The target is FMN reductase (NADPH) from Bacillaceae.

Target sequence: MKDIVIISASSSPNSRLNGILQFVKEKWTNEGIKVCQVNIGDLPTEALIKSDFSNEEIKEALNKIENSIGVVIAGPVYKASYSGLLKIFLDLIPQNGLKNKVVLPVFIGGTIAHLLSLDYALKPVLSVLGGNHFVTGVYAIDDWVIRDYQNYFSLSNELTERLNKAAEELSEELIWLAVRP

Starting minibinder: SLEMLRRITGLNDKQMVRLDYFIKAMQELPFTEKEMRQGIKDFLEEQVLNPNIDEAKAREILKAWRRAQ

Structure prediction before any mutation:
Amino acid sequence: MKDIVIISASSSPNSRLNGILQFVKEKWTNEGIKVCQVNIGDLPTEALIKSDFSNEEIKEALNKIENSIGVVIAGPVYKASYSGLLKIFLDLIPQNGLKNKVVLPVFIGGTIAHLLSLDYALKPVLSVLGGNHFVTGVYAIDDWVIRDYQNYFSLSNELTERLNKAAEELSEELIWLAVRP
Amino acid sequence: SLEMLRRITGLNDKQMVRLDYFIKAMQELPFTEKEMRQGIKDFLEEQVLNPNIDEAKAREILKAWRRAQ
Repeated sequence: MKDIVIISASSSPNSRLNGILQFVKEKWTNEGIKVCQVNIGDLPTEALIKSDFSNEEIKEALNKIENSIGVVIAGPVYKASYSGLLKIFLDLIPQNGLKNKVVLPVFIGGTIAHLLSLDYALKPVLSVLGGNHFVTGVYAIDDWVIRDYQNYFSLSNELTERLNKAAEELSEELIWLAVRP
Repeated sequence: SLEMLRRITGLNDKQMVRLDYFIKAMQELPFTEKEMRQGIKDFLEEQVLNPNIDEAKAREILKAWRRAQ
């Protein structure tokens, strides 16, 4: 069983979202937390579009969710909402597939104006899947994530602080679940 | 000072409820003061069609909102 699975709807390997996800993944890995990741864009496109539940790569992605306690749902904000790529993958998650999971939403967009997309668009979908245990999510804007000279990302101090708190909140929930009778 | 917030923003009651919910969401993350002012600018310029919000106005709005709590 993995402790955390990251579900990423990143549209590009060089996206600012990847800078955010690398930061939290490194933090958890350094703490001895077992992390795996599903990059939705790397899954077979035809299987995604046609809802092919028999595809082995789709099955492996879903098994990572089933075998994890913490689930990071991450993607860009497109058109005031989460991306269509994310929704295609969420449609493949079985009923109650997020039950008994702790969910951390992580999103990045061009404007703060769409902040409520997590509450109005995403959380109702996750709730139908049984995902009702959320830690404080992270909403970033592009301006807080800067591509550096050496082809990696610098995060603003304030974003870094929020990411640290979100990562700690998730790992604390994992610890509490592990020690409860 | 709910009436002050109405005068500053020009919002109707429905829009005021939406602004209230938006500011509370930023507090829960929490955003910093500067980020919250930027969020108010972005929200009013884009979602409630009020395009002329500068930094000083955003400060006034946040201050009036707090007094109305």

None of these binders was made or assayed, so every structure and binding effect is a prediction.

Round 1 tried P30G+F31L+E35Q+Q47P, and predicted binding was greatly reduced. The binder's Phe31 had rested against target Ile112, Trp144 and Arg162, while its Glu35 formed a salt bridge with that arginine. The variant could not be placed reliably. Losing the ring and the charge may have hurt, as may putting a proline in helix 3.

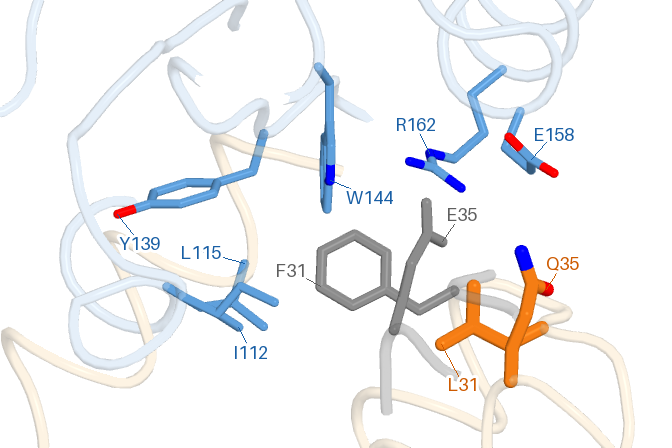
F31L+E35Q overlaid on the earlier pose, with old side chains gray, new ones orange and target residues, including Ile112, Trp144 and Arg162, blue. These views use one predicted model apiece and draw its polar contacts as dashes; the discussion ignores those that don't recur across predictions.

In round 2, F22L+M26F+P30D+Q47L was predicted to weaken binding severely. The binder's Phe22 had covered target Ile112, Ala113 and Leu116, while the other three residues only grazed the surface. No dependable pose emerged to show which swap mattered.

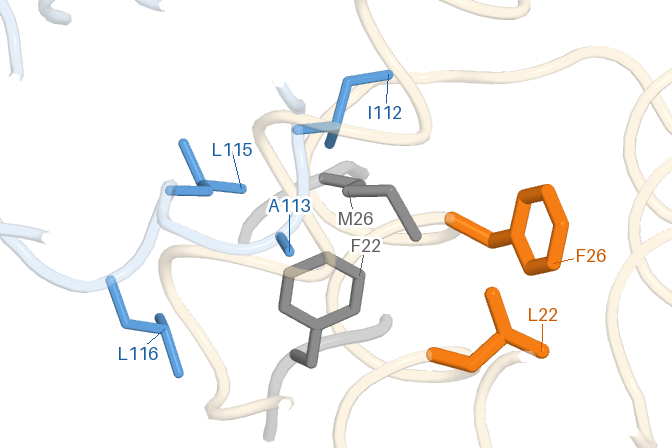
F22L+M26F overlaid on the earlier pose, near target Ile112, Leu115 and Leu116.

Round 3, Y21I+D42Y+E46L, was predicted to destabilize the complex greatly. On binder helix 3, Asp42 had hydrogen-bonded to target Thr111 and the Ile112 backbone, and Glu46 to target His114. Bulky tyrosine and nonpolar leucine are poor substitutes for carboxylates, which may explain why the binder's placement became uncertain.

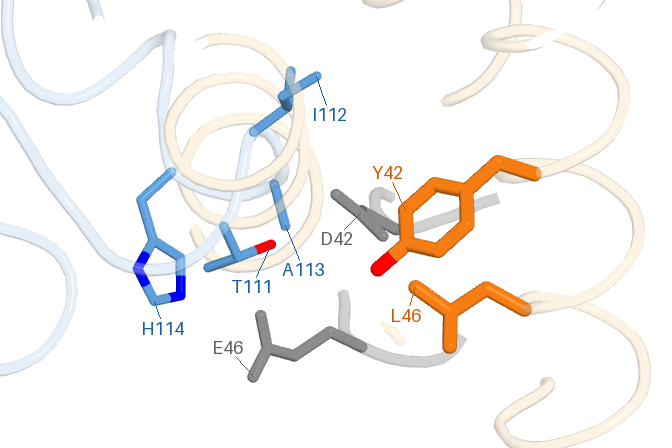
D42Y+E46L overlaid on the earlier pose, beside target Thr111 through His114.

With A25V+E28D+L29F in round 4, predicted binding was reduced. Binder positions 25 and 29 kept their contact with target Leu115, the valine also reaching target Leu116 and the phenylalanine target Val138 and Tyr139. However, the binder's Gln38 and Asp42 lost contacts with target Ile112. Extra packing on helix 2 may have come at the expense of helix 3.

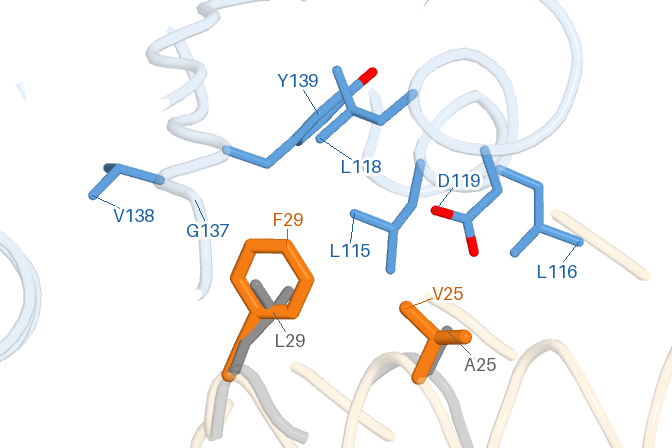
A25V+L29F beside target Leu115, Leu116, Val138 and Tyr139.

Round 5 brought Y21M+F22W+A25F+E46D and sharply reduced predicted binding. The binder's Tyr21, Phe22 and Ala25 had lain over the hydrophobic patch around target Leu115 and Leu116. Larger rings at 22 and 25 could have crowded it, though there was no trustworthy pose to check.

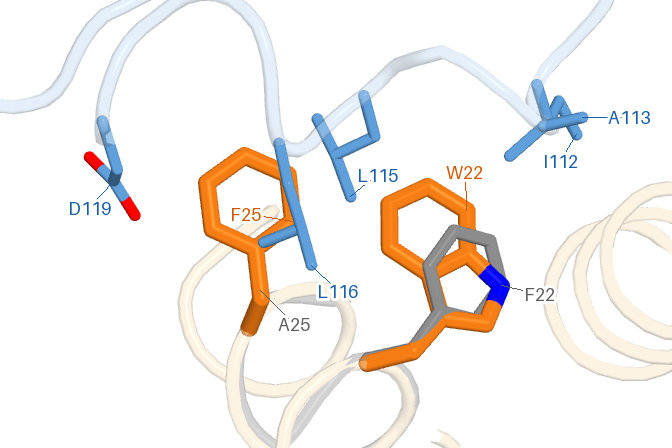
F22W+A25F overlaid on the earlier pose, near target Ile112, Leu115 and Leu116.

M26W+L29W+T32H+E35I, in round 6, was predicted to weaken binding greatly. The binder's Met26 and Leu29 had both sat by target Leu115, where two tryptophans may have been too bulky. Isoleucine also removed the charge paired with target Arg162, and no clear binding mode remained.

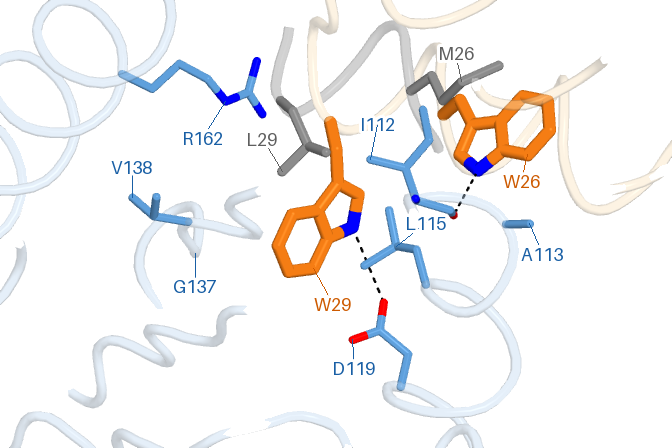
M26W+L29W with target Ile112, Leu115 and Val138.

Round 7 tried Y21K+P30E+E46H, and predicted binding fell steeply. The binder's Tyr21 had touched target Leu116, and its Glu46 had bonded to target His114. The variant adopted a different pose, in which none of the new residues held a consistent contact.

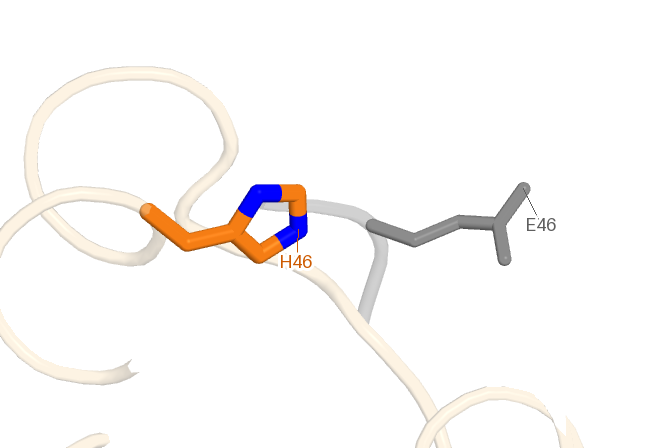
E46H with the old binder laid onto the new pose and no target residue close enough to draw.

In round 8, F22L+D42N+Q47E was predicted to destabilize the complex severely. Asparagine keeps the size of the binder's Asp42 but lacks its charge, so it may accept hydrogen bonds from target Thr111 and Ile112 less well. With three swaps and no reliable pose, that remains a guess.

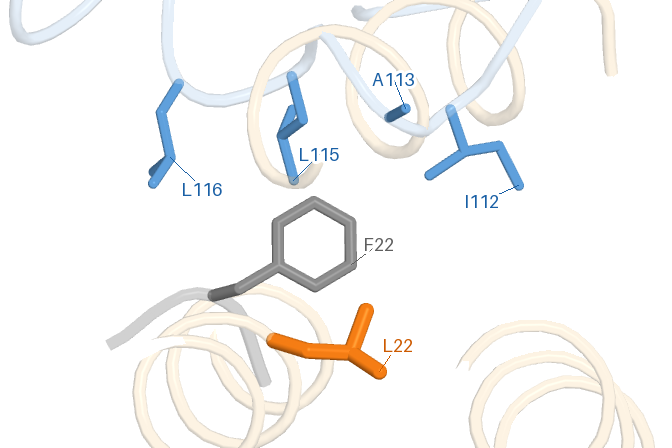
F22L overlaid on the earlier pose, near target Ile112, Ala113 and Leu116.

Round 9, M26L+P30A+F43L, reduced predicted binding. The binder's Leu26 and Ala30 made fuller contact with target Leu115 and Arg162, respectively, than their predecessors had. Meanwhile its Phe31 slipped off target Arg162 and its Glu46 off target Ala113, losses that perhaps outweighed the gains.

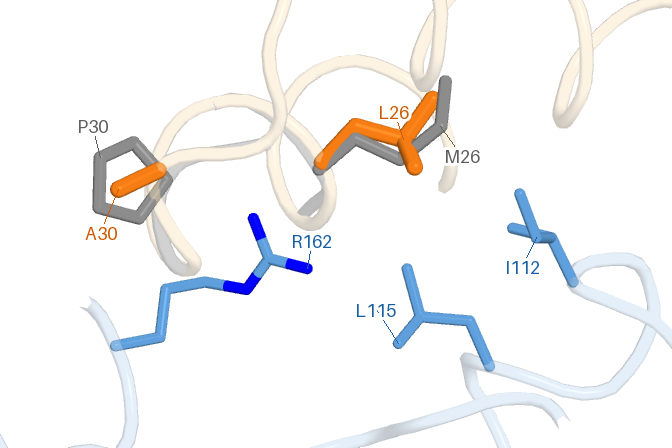
M26L+P30A beside target Ile112, Leu115 and Arg162.

For round 10, A25W+T32I+E35S was predicted to weaken binding drastically. The binder moved to another pose, with position 32 leaving target Glu158 for Trp176 and Arg180. Its Trp25 and Ser35 found no lasting partners, suggesting that added bulk, the lost salt bridge or both disfavored the original site.

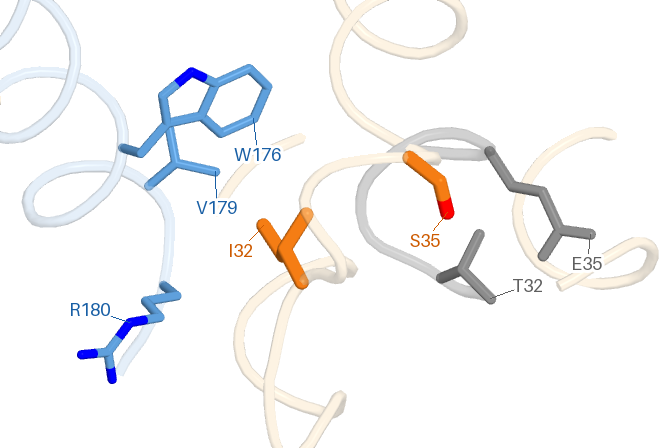
T32I+E35S with the old binder laid onto the new pose, near target Trp176, Val179 and Arg180.

Round 11 combined F22L+F43Y+E46K, and predicted binding was greatly reduced. Lysine reversed the charge of the binder's Glu46 and could not accept a hydrogen bond from target His114. That is a plausible cause, but the pose was too uncertain to confirm it.

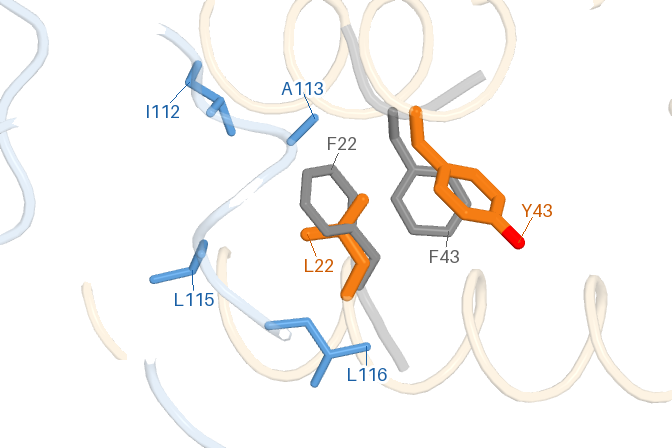
F22L+F43Y with target Ile112, Ala113, Leu115 and Leu116.

E35P+E46D+Q47M, in round 12, was predicted to destabilize the complex strongly. Proline removed the binder's acid facing target Arg162 and may have distorted helix 3, while aspartate shortened the reach toward target His114. No convincing pose was found.

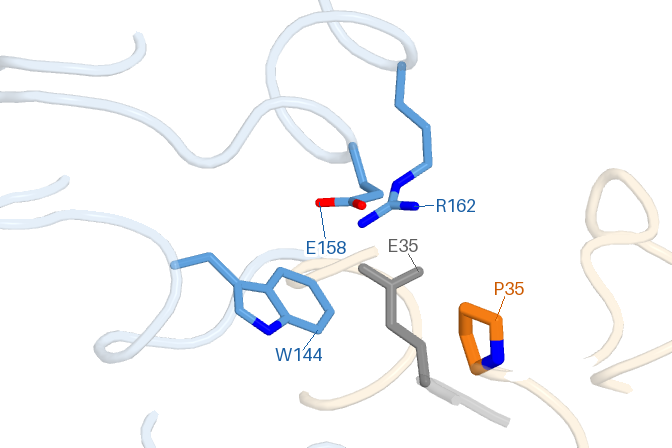
E35P overlaid on the earlier pose, near target Trp144, Glu158 and Arg162.

Round 13 tried L19F+F22L+Q47P, with a large drop in predicted binding. The binder's Leu19 had no regular target contact, and its Gln47 only brushed target Ala113. The variant's uncertain placement might therefore reflect strain within the binder, alongside the smaller side chain at 22.

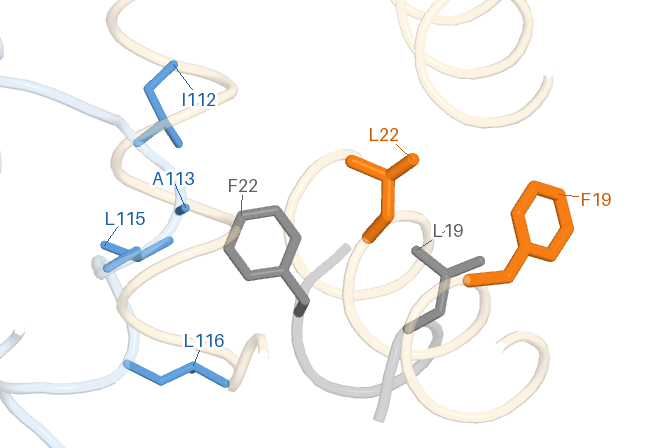
L19F+F22L overlaid on the earlier pose, near target Ile112, Leu115 and Leu116.

In round 14, F22Y+F31M+E35L+F43L was predicted to weaken binding severely. As in round 1, the binder lost both the ring and the acid facing target Trp144 and Arg162, and could not be placed with confidence. The starting sequence was still the working design.

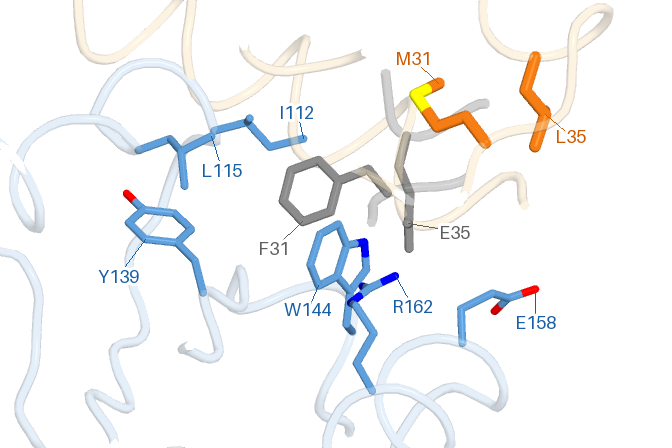
F31M+E35L overlaid on the earlier pose, near target Ile112, Trp144 and Arg162.

Round 15 tried Y21H+A25K+P51D, and predicted binding was improved. Where the binder's Ala25 had touched only target Leu115, lysine stretched across Leu115 and Leu116 to form a salt bridge with target Asp119. Its hydrocarbon stem and charged tip appear to suit a greasy patch bordered by an acid, despite target Lys123 nearby. The binder's His21 kept the contact with target Leu116 and added hydrogen bonds to Asp119 and Tyr120, while its Asp51 stayed out of the interface. No swap was isolated, and all three entered the working design.

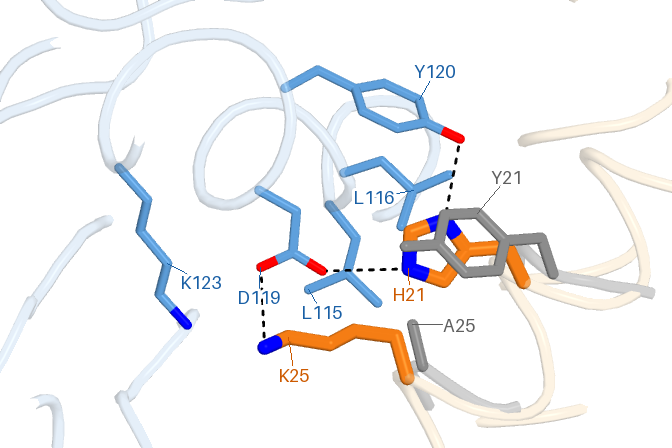
Y21H+A25K beside target Leu115, Leu116, Asp119, Tyr120 and Lys123.

In round 16, R18H+H21Y+L29Q+Q47Y was predicted to strengthen binding. The binder's Gln29 retained leucine's contact with target Leu115 and hydrogen-bonded to the target backbone at Gly137 and Tyr139. An amide can pair with exposed backbone groups, which round 4's phenylalanine could not. The binder's Tyr47 gained contact with target Ala113, and its restored Tyr21 kept the hydrogen bond to target Asp119 but not the one to Tyr120. Its His18 remained peripheral. All four swaps were carried forward and share the credit.

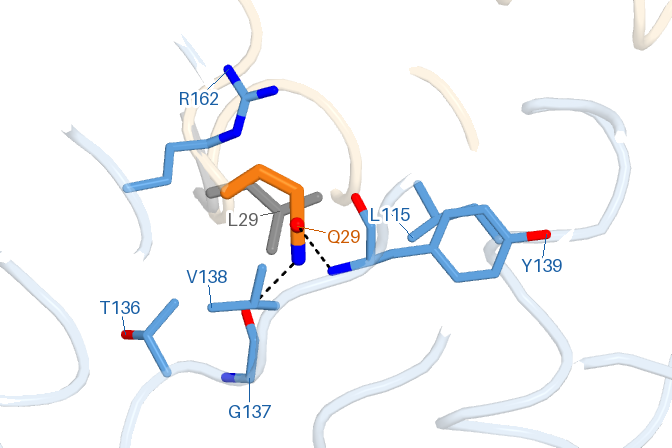
L29Q beside target Leu115, Gly137, Val138 and Tyr139.

Round 17, Y21H+F22L+P30G, left predicted binding essentially unchanged. The binder's Leu22 held target Leu115 and Leu116 but gave up Ile112 and Ala113. Its Gly30 largely lost target Arg162, and its His21 bonded to target Tyr120 instead of Asp119. New packing of binder Met26 against target Ile112 and binder Gln29 against target Val138 may have compensated. F22L was thus tolerated here, so its presence in earlier losses does not prove it caused them. The working design stayed as it was.

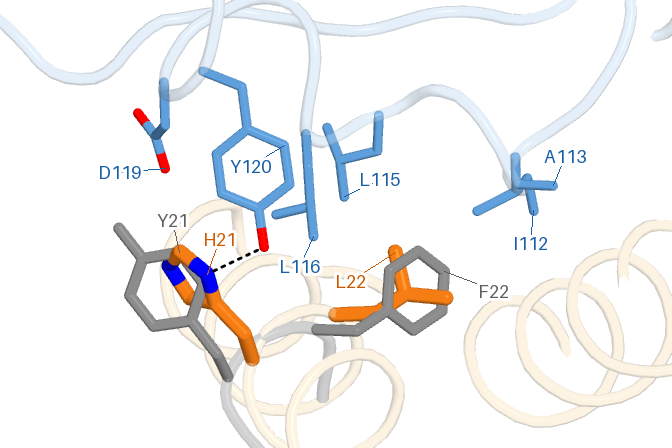
Y21H+F22L beside target Ile112, Leu116, Asp119 and Tyr120.

Q38R+E45R+L49G, in round 18, was predicted to stabilize the complex. The binder's Arg38 kept glutamine's contact with target Ile112, reached target Ile141 and formed a salt bridge with target Asp143. Again, a long basic side chain crossed hydrophobic surface to meet an acid. The binder's Arg45 only skimmed target Thr111, its Gly49 made no consistent contact, and its Gln29 lost packing against target Tyr139 while keeping the backbone bonds. Q38R is the likeliest contributor, although it was never tried alone. All three swaps were kept.

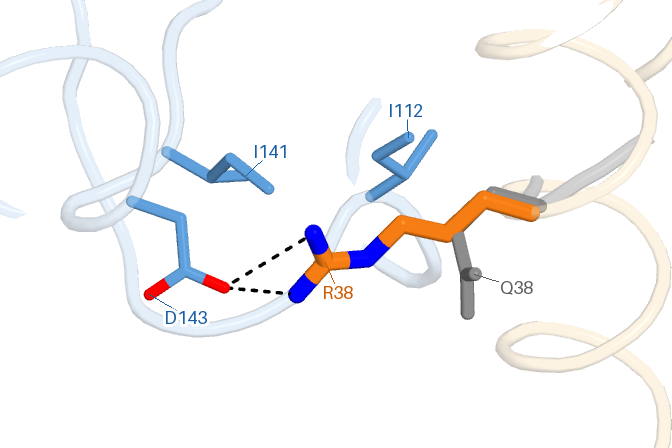
Q38R beside target Ile112, Ile141 and Asp143.

That made R18H+A25K+L29Q+Q38R+E45R+Q47Y+L49G+P51D the best design overall, with predicted binding greatly improved over the start.

Final sequence: SLEMLRRITGLNDKQMVHLDYFIKKMQEQPFTEKEMRRGIKDFLREYVGNDNIDEAKAREILKAWRRAQ

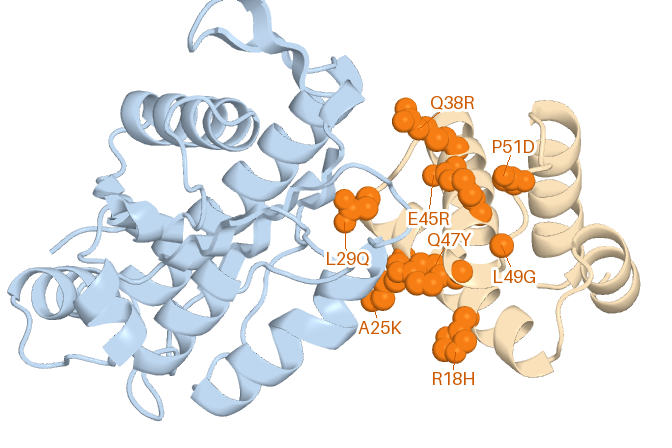
The final complex, with the target pale blue, the binder pale orange and side chains that differ from the start as orange spheres.

The predictions favor a binder that covers target Ile112, Ala113, Leu115 and Leu116 with hydrophobic side chains and matches the polar groups around them. On the binder, that means phenylalanine at 31 and a hydrophobic residue at 22, where leucine matched phenylalanine in one combination. Long basic side chains at 25 and 38 reach target Asp119 and Asp143. Tyrosine or histidine at 21 and glutamine at 29 combine packing with hydrogen bonds, as does tyrosine at 47, which ended up bonded to target His114.

They also favor keeping three binder acids: Glu35 for target Arg162, Asp42 for target Thr111 and the Ile112 backbone, and Glu46 beside target His114. Every variant that changed one fared far worse, though always with other swaps present. The changes to avoid, on the same mixed evidence, are prolines in helix 3 and large aromatics at binder positions 25, 26 and 29.